# Substitutions in a minibinder against a bacterial peroxiredoxin

A catalytic cysteine, which reacts with peroxide, marked the binding site on the target, a bacterial thioredoxin-dependent peroxiredoxin. The binder was a helical miniprotein of 83 residues. All structures and binding effects described here were predicted by computation, and none was measured.

Target sequence: MIKEGERAPNFALKDASGKTWTLADFRGKPFVLYFYPKDNTPGCTTEACNFRDRYDEFKKRGIEVVGVSADSEKSHQSFAAKKNLPFILLSDPGKTTINAYGAAGEKKLYGRVFFGTIRCTFVIDGEGVVRKVFPKVTPAGHADEVLEWLSSVLNLG

Starting binder sequence: QKYDPEYDSSAADVLDDAIMLVFLLLKVPGSEENAIKVLREVFSDFPLSIVEALIDEMEEFGEDEDKAVLAFIRNAFEEYKAQ

The predicted pose of the binder on its target:
């Protein structure tokens, strides 16, 4: 997984409308980049809705919220529309960005091992440097956790 | 089986992982029984009313590409309840 102080890996991913976003599009302002396993699943819905409910606090700081999953653009469009998600969802079906951030790994459920997307969050400053890593996220209250950290720091660039 | 308030958010987290594992298993021919075993462990660990509410929410918002897996999960849940 990418560490604090490292340069954020580049990406070129489409949002739900088909617009391509790159790391350079966020230059000059910090942004939150969070990775989640799959649209419409209970935990992913909880996490996305928590970011939605706190989105005004991010907006007041000039901070974009960006979610990434391997789901299609069509799935993201439906997920955002049905849950009124005001932030960007990026489609990474090839898992290139997921893997570049190290947001994929071994998971275990009831003694069964499988490989999948790790729920994790990165705060990236206006110069493209990773300032905070949340390497294993619990969905409930996570947006509040990120905002608490943002309130504790100065000069994210 | 027993409801525990400390694990309400963990039900959603566990079901997320179970759904992802079921998605992977259903891509492998002959793995349906293993997928059912995973789901039954989830159903036994949490109150059925909570699990049902989470399944209901997923079915409300599910895409066509997910509907076959959601139907599989629903069928496994209904069979578990009927025991």
């Amino acid at each position: 997984m990418i560490k604090e102080g490292e340069r954020a890996p580049n990406f070129a991913l489409k949002d739900a409308s088909g617009k391509t976003w790159t790391l350079a599009d966020f230059r000059g302002k910090p942004f939150v980049l969070y990775f989640y396993p799959k649209d419409n699943t209970p935990g992913c819905t909880t996490e996305a809705c928590n970011f939605r409910d706190r989105y005004d606090e991010f907006k007041k700081r000039g901070i974009e919220v960006v979610g990434v999953s391997a789901d299609s653009e069509k799935s993201h469009q439906s997920f955002a529309a049905k849950k009124n998600l005001p932030f960007i969802l990026l489609s990474d079906p090839g898992k290139t960005t997921i893997n570049a951030y190290g947001a994929a790994g071994e998971k275990k459920l009831y003694g069964r091992v499988f490989f999948g997307t790790i729920r994790c969050t990165f705060v990236i400053d206006g110069e493209g440097v990773v300032r905070k890593v949340f390497p294993k996220v619990t969905p409930a209250g996570h947006a509040d956790e990120v905002l608490e950290w943002l309130s504790s720091v100065l000069n994210l660039g | 089986q027993k409801y525990d308030p400390e694990y309400d958010s963990s039900a959603a987290d566990v079901l997320d992982d179970a759904i992802m594992l079921v998605f992977l298993l259903l891509k492998v021919p002959g793995s349906e029984e293993n997928a059912i075993k995973v789901l039954r462990e989830v159903f036994s660990d949490f109150p059925l009313s909570i699990v049902e509410a989470l399944i209901d929410e997923m079915e409300e918002f599910g895409e066509d590409e997910d509907k076959a897996v959601l139907a599989f999960i629903r069928n496994a849940f209904e069979e578990y309840k009927a025991q």

Each trial altered the working design, meaning the best binder so far, and was compared with it.

Trial 1. The substitution was D to L at position 16, in helix 1. The aspartate had hydrogen-bonded to target T41 and the backbone of G43 and C44, and formed a salt bridge with R119. Predicted binding was weaker. Leucine only rested against target P37 and T41, suggesting that this pocket of backbone amides and arginine preferred a carboxylate.

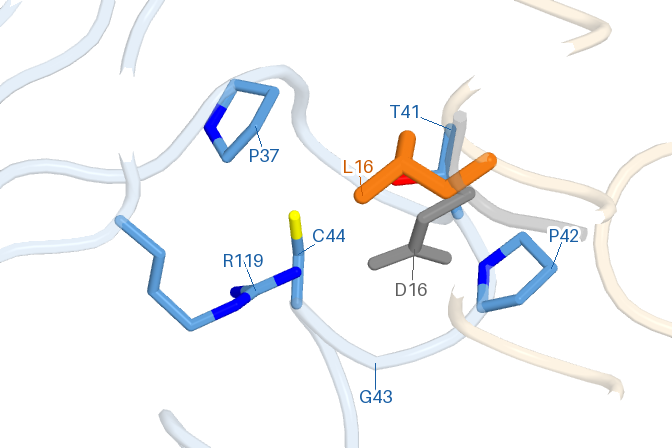
D to L at position 16, with the old side chain gray, the new one orange and target residues, including T41, C44 and R119, blue. These views use one predicted model apiece and draw its polar contacts as dashes; the text counts only contacts that most of the models share.

Trial 2. E to Y at loop position 63 was paired with D to I at position 66, in helix 4. The glutamate had contacted target S75 and S78, and the aspartate had paired with target K38. Predicted binding was about the same. Tyrosine grazed target N40 and isoleucine made no lasting contact, so the original polar contacts appeared dispensable.

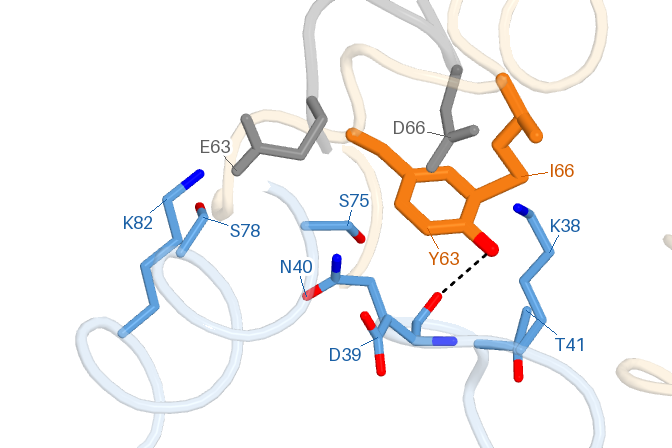
E to Y at position 63 and D to I at position 66, near target K38, N40, S75 and S78.

Trial 3. E to L at position 41, in helix 2, replaced a residue that lay against target Y110 and formed a salt bridge with R112. The modelled interaction held steady. Leucine kept only the Y110 contact, implying that the salt bridge had contributed little.

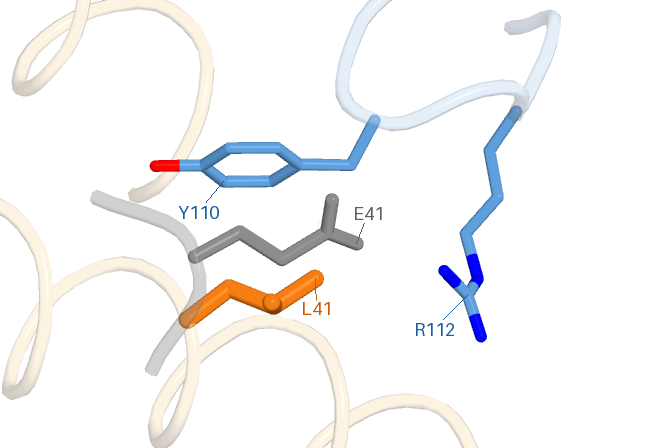
E to L at position 41, beside target Y110 and R112.

Trial 4. F to R at position 23, in helix 1, came with E to D at loop position 60. The phenylalanine had leaned on target K38, while the glutamate scarcely reached target K82. The variant was predicted to bind better and became the working design. Both contacts persisted much as before, and arginine placed a like charge beside K38, so the contacts did not explain the gain.

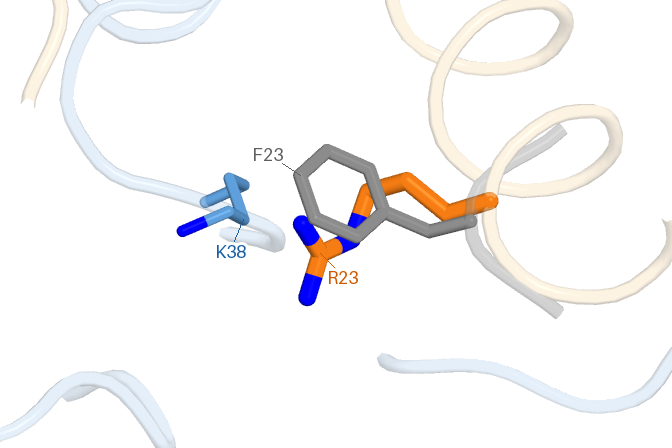
F to R at position 23, beside target K38.

Trial 5. R to D at position 23 was combined with V to Y at position 38, in helix 2. The old residues had touched target K38 and R112, respectively. The pair was predicted to weaken binding. Tyrosine stayed against R112, whereas aspartate had no consistent partner. It may have been too short to reach K38, although neither substitution was tested alone.

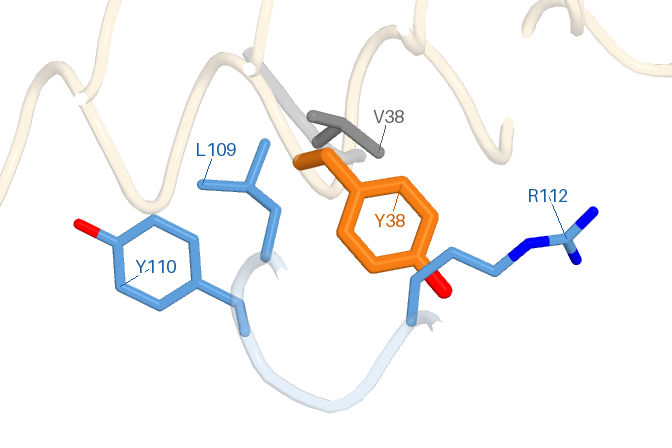
V to Y at position 38, near target L109, Y110 and R112.

Trial 6. Helix 1 received L to Y at position 15 and R to E at position 23, where the old residues had met target P42 and K38, respectively. Predicted binding was essentially unchanged. Tyrosine remained on P42 and glutamate formed a salt bridge with K38. That pairing may have offered little, as is common where water competes for charged groups.

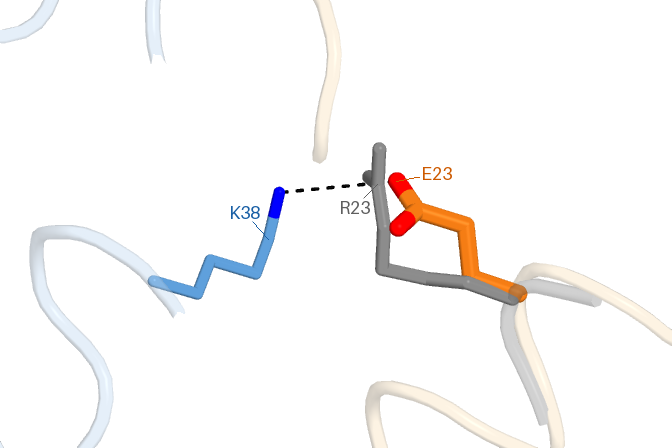
R to E at position 23, beside target K38.

Trial 7. D to Y at position 8, in the N-terminal loop, accompanied L to M at position 15. The aspartate had lacked a stable contact, and the leucine had covered target P42. Predicted binding was much stronger, and both substitutions were carried forward. Methionine stayed on P42, while tyrosine lay against target L109 and hydrogen-bonded to the K108 backbone. Binder K2 and Y3 also reached target Y110, and binder Y7 met target K136. Anchoring of the loop was a plausible cause, though the methionine's share was unknown.

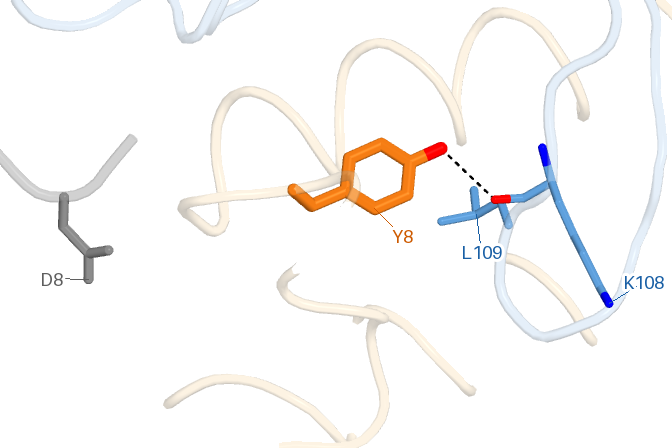
D to Y at position 8, near target K108 and L109, with the old binder overlaid on the new pose.

Trial 8. D to W at position 13 changed a helix 1 residue that sat against target P139. The substitution was predicted to destabilize the complex severely. No reliable bound arrangement emerged, so the new contacts were unknown. The bulky indole may not have fitted at the pocket's rim.

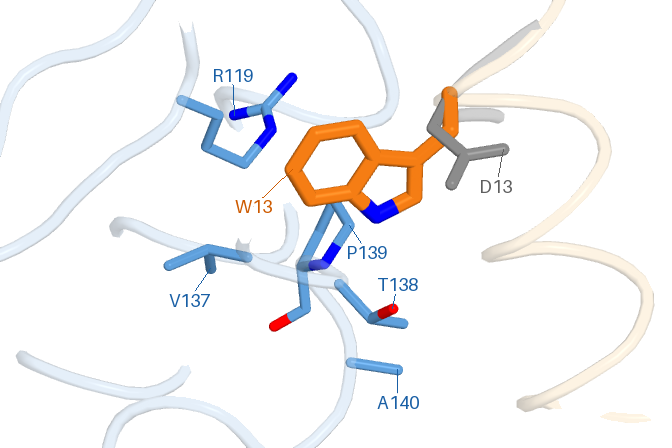
D to W at position 13, near target R119, T138 and P139, with the variant overlaid on the earlier pose.

Trial 9. D to E at position 45 lengthened a helix 2 side chain that touched and hydrogen-bonded to target Y110. The variant was predicted to bind about equally well. Glutamate preserved the hydrogen bond, which apparently tolerated either length.

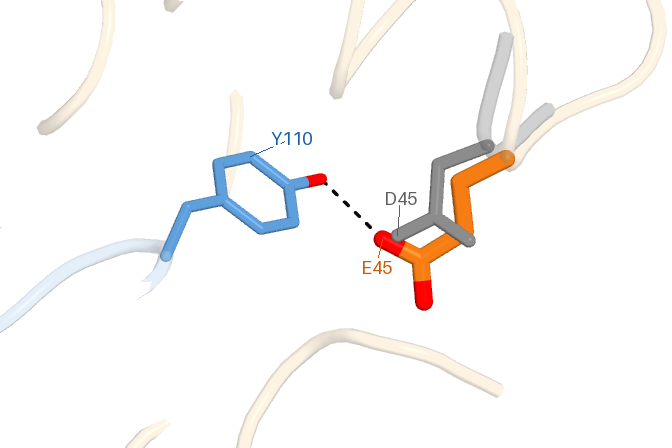
D to E at position 45, beside target Y110.

Trial 10. A to L at position 18, in helix 1, was joined by F to R at loop position 61. The alanine had grazed target L109, and the phenylalanine had rested on target N40. The modelled interaction got much weaker. Leucine pressed against L109, while arginine contacted N40, hydrogen-bonded to target T45 and approached K83. Repulsion from that lysine or crowding by the leucine could have outweighed the added contacts.

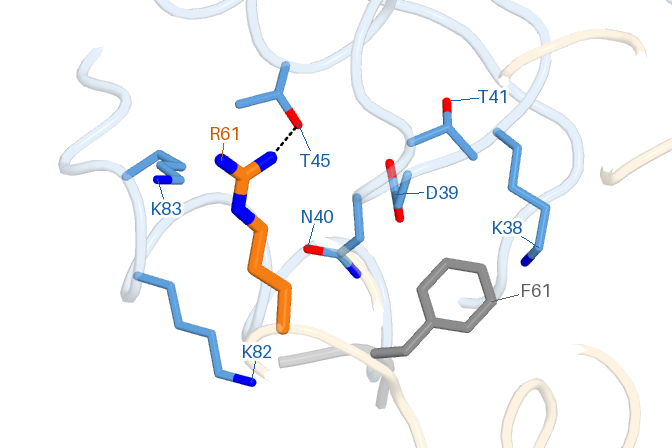
F to R at position 61, near target N40, T45, K82 and K83.

Trial 11. E to P at position 6 altered an N-terminal loop residue in marginal contact with target K136. This variant was predicted to bind worse. Proline found no steady partner, and binder K2, Y3 and Y7 lost their contacts with target Y110 and K136. Its restricted backbone probably disfavored the loop's bound shape.

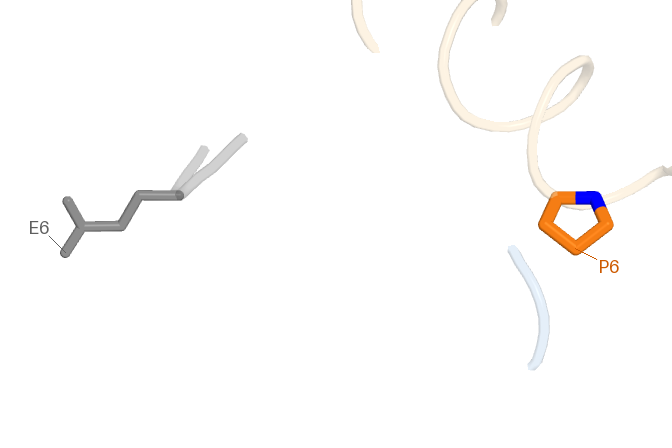
E to P at position 6, with the old binder overlaid on the new pose.

Trial 12. Helix 2 received V to Y at position 38 and V to L at position 42. The valines had touched target R112 and Y110, respectively. Little changed in predicted binding. Both contacts survived and tyrosine also reached Y110, while binder E41 lost its salt bridge with R112. This face seemed to accept larger side chains without benefit.

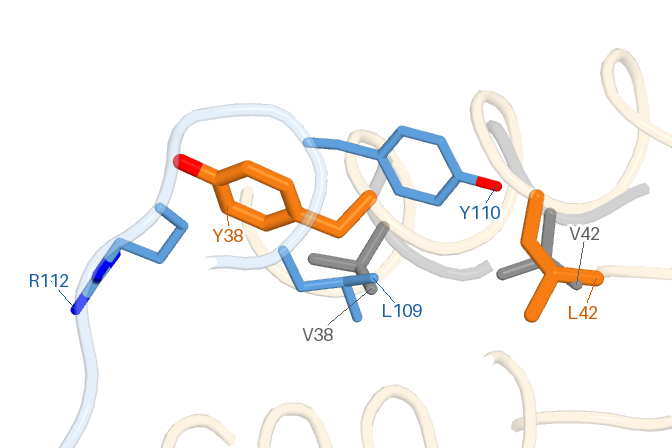
V to Y at position 38 and V to L at position 42, near target L109, Y110 and R112.

Trial 13. I to F at position 19 enlarged a helix 1 residue that lay on target T41. The substitution was predicted to stabilize the complex and entered the working design. Phenylalanine spanned target K38 and T41, binder M58 gained contacts with target N40 and T41, and binder E57 reached target P42. The ring likely filled space along this target loop and helped helix 3 settle against it.

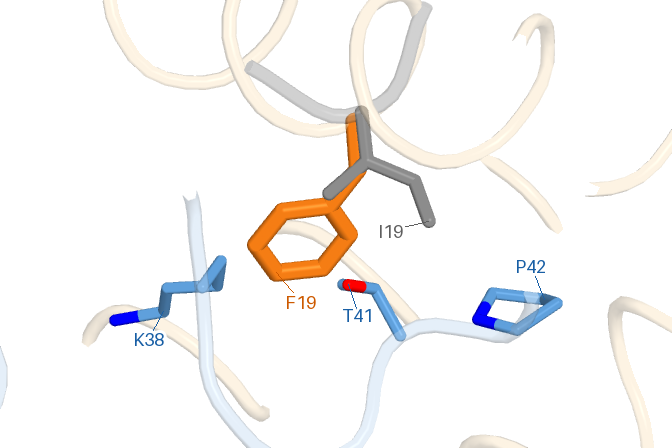
I to F at position 19, near target K38, T41 and P42.

Trial 14. E to K at position 63 reversed the charge of a loop residue that by then hydrogen-bonded to target S72. Weaker binding was predicted. Lysine bonded to target S75 instead, while binder E57 left target P42 and binder M58 lost its backbone hydrogen bond to target N40. Since the glutamate had been replaceable in trial 2, these neighboring shifts were a likelier cause than its removal.

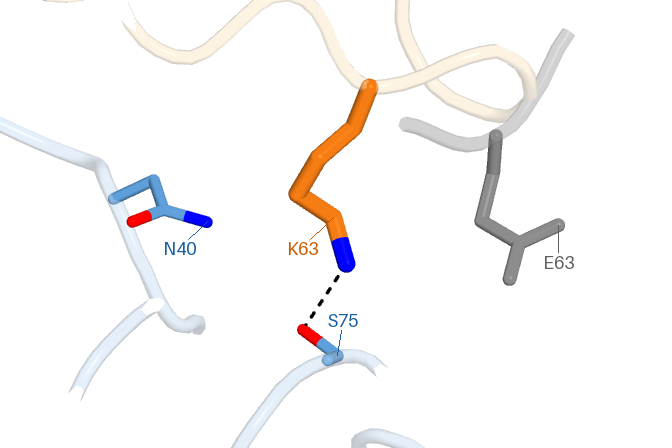
E to K at position 63, near target N40 and S75, with the old binder overlaid on the new pose.

Trial 15. F to D at position 19 was tested with E to Y at position 41. The phenylalanine had covered target K38 and T41, and the glutamate had touched target Y110. Together they were predicted to weaken binding greatly. Tyrosine kept the Y110 contact, but aspartate hardly reached K38 or T41, and the binder's N-terminal loop lost contacts. Trials 3 and 13 pointed to lost packing at position 19 as a possible cause, though this pair did not isolate it.

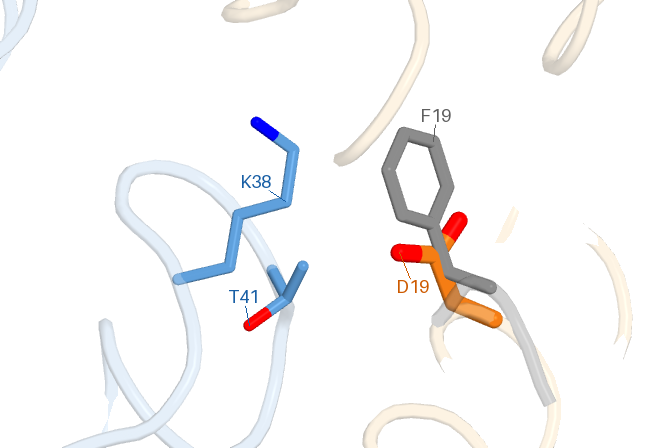
F to D at position 19, near target K38 and T41.

Trial 16. L to M at position 54, in helix 3, came with D to L at loop position 60. The old residues had contacted target P42 and K82, respectively. The modelled interaction stayed about as strong. Methionine remained on P42 and the new leucine disengaged, while binder F61 gained a backbone hydrogen bond to K82, which may have compensated.

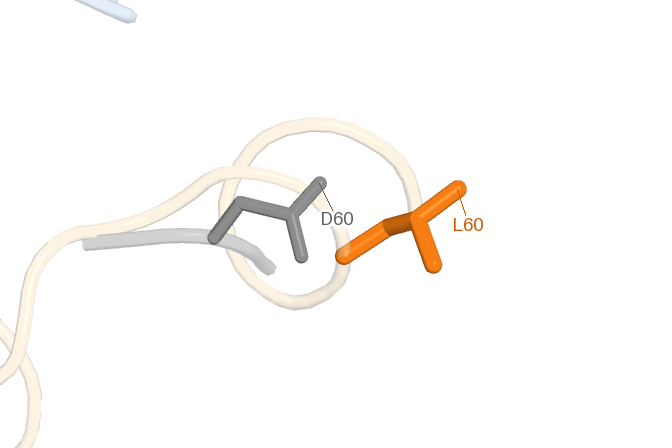
D to L at position 60, with the old binder overlaid on the new pose.

The best design overall came from trial 13 and was predicted to bind far better than the start, with a confidently modelled interface. It carried D to Y at position 8, L to M at position 15, I to F at position 19, F to R at position 23 and E to D at position 60.

Final binder sequence: QKYDPEYYSSAADVMDDAFMLVRLLLKVPGSEENAIKVLREVFSDFPLSIVEALIDEMEDFGEDEDKAVLAFIRNAFEEYKAQ

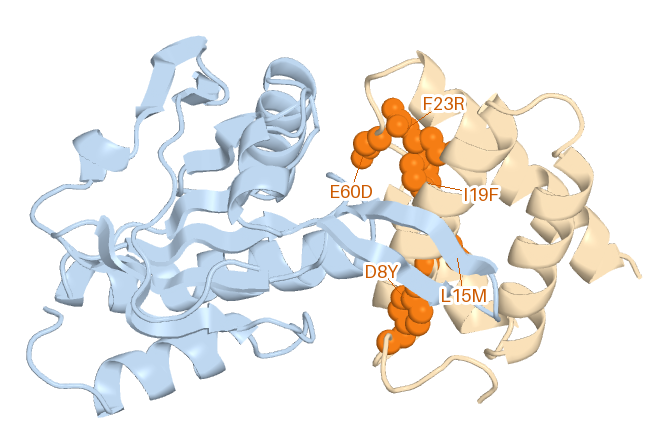
The final complex, with the target pale blue, the binder pale orange and side chains that differ from the start as orange spheres.

The predictions favored a binder built around helix 1, with aspartate at position 16 facing target C44 and R119, and an aromatic ring at position 19 over target K38 and T41. They also favored tyrosine at position 8 beside target K108 and L109, together with methionine at position 15 on target P42. Arginine at position 23 and aspartate at position 60 were preferred as a pair, for unclear reasons. Helix 2 covered target Y110 and R112 and tolerated several side chains, and peripheral salt bridges appeared to matter little.

The predictions argued against leucine at binder position 16, tryptophan at 13, proline at 6 and lysine at 63. Aspartate at 19 or 23, leucine at 18 and arginine at 61 also warranted caution, although each was tested only alongside another substitution.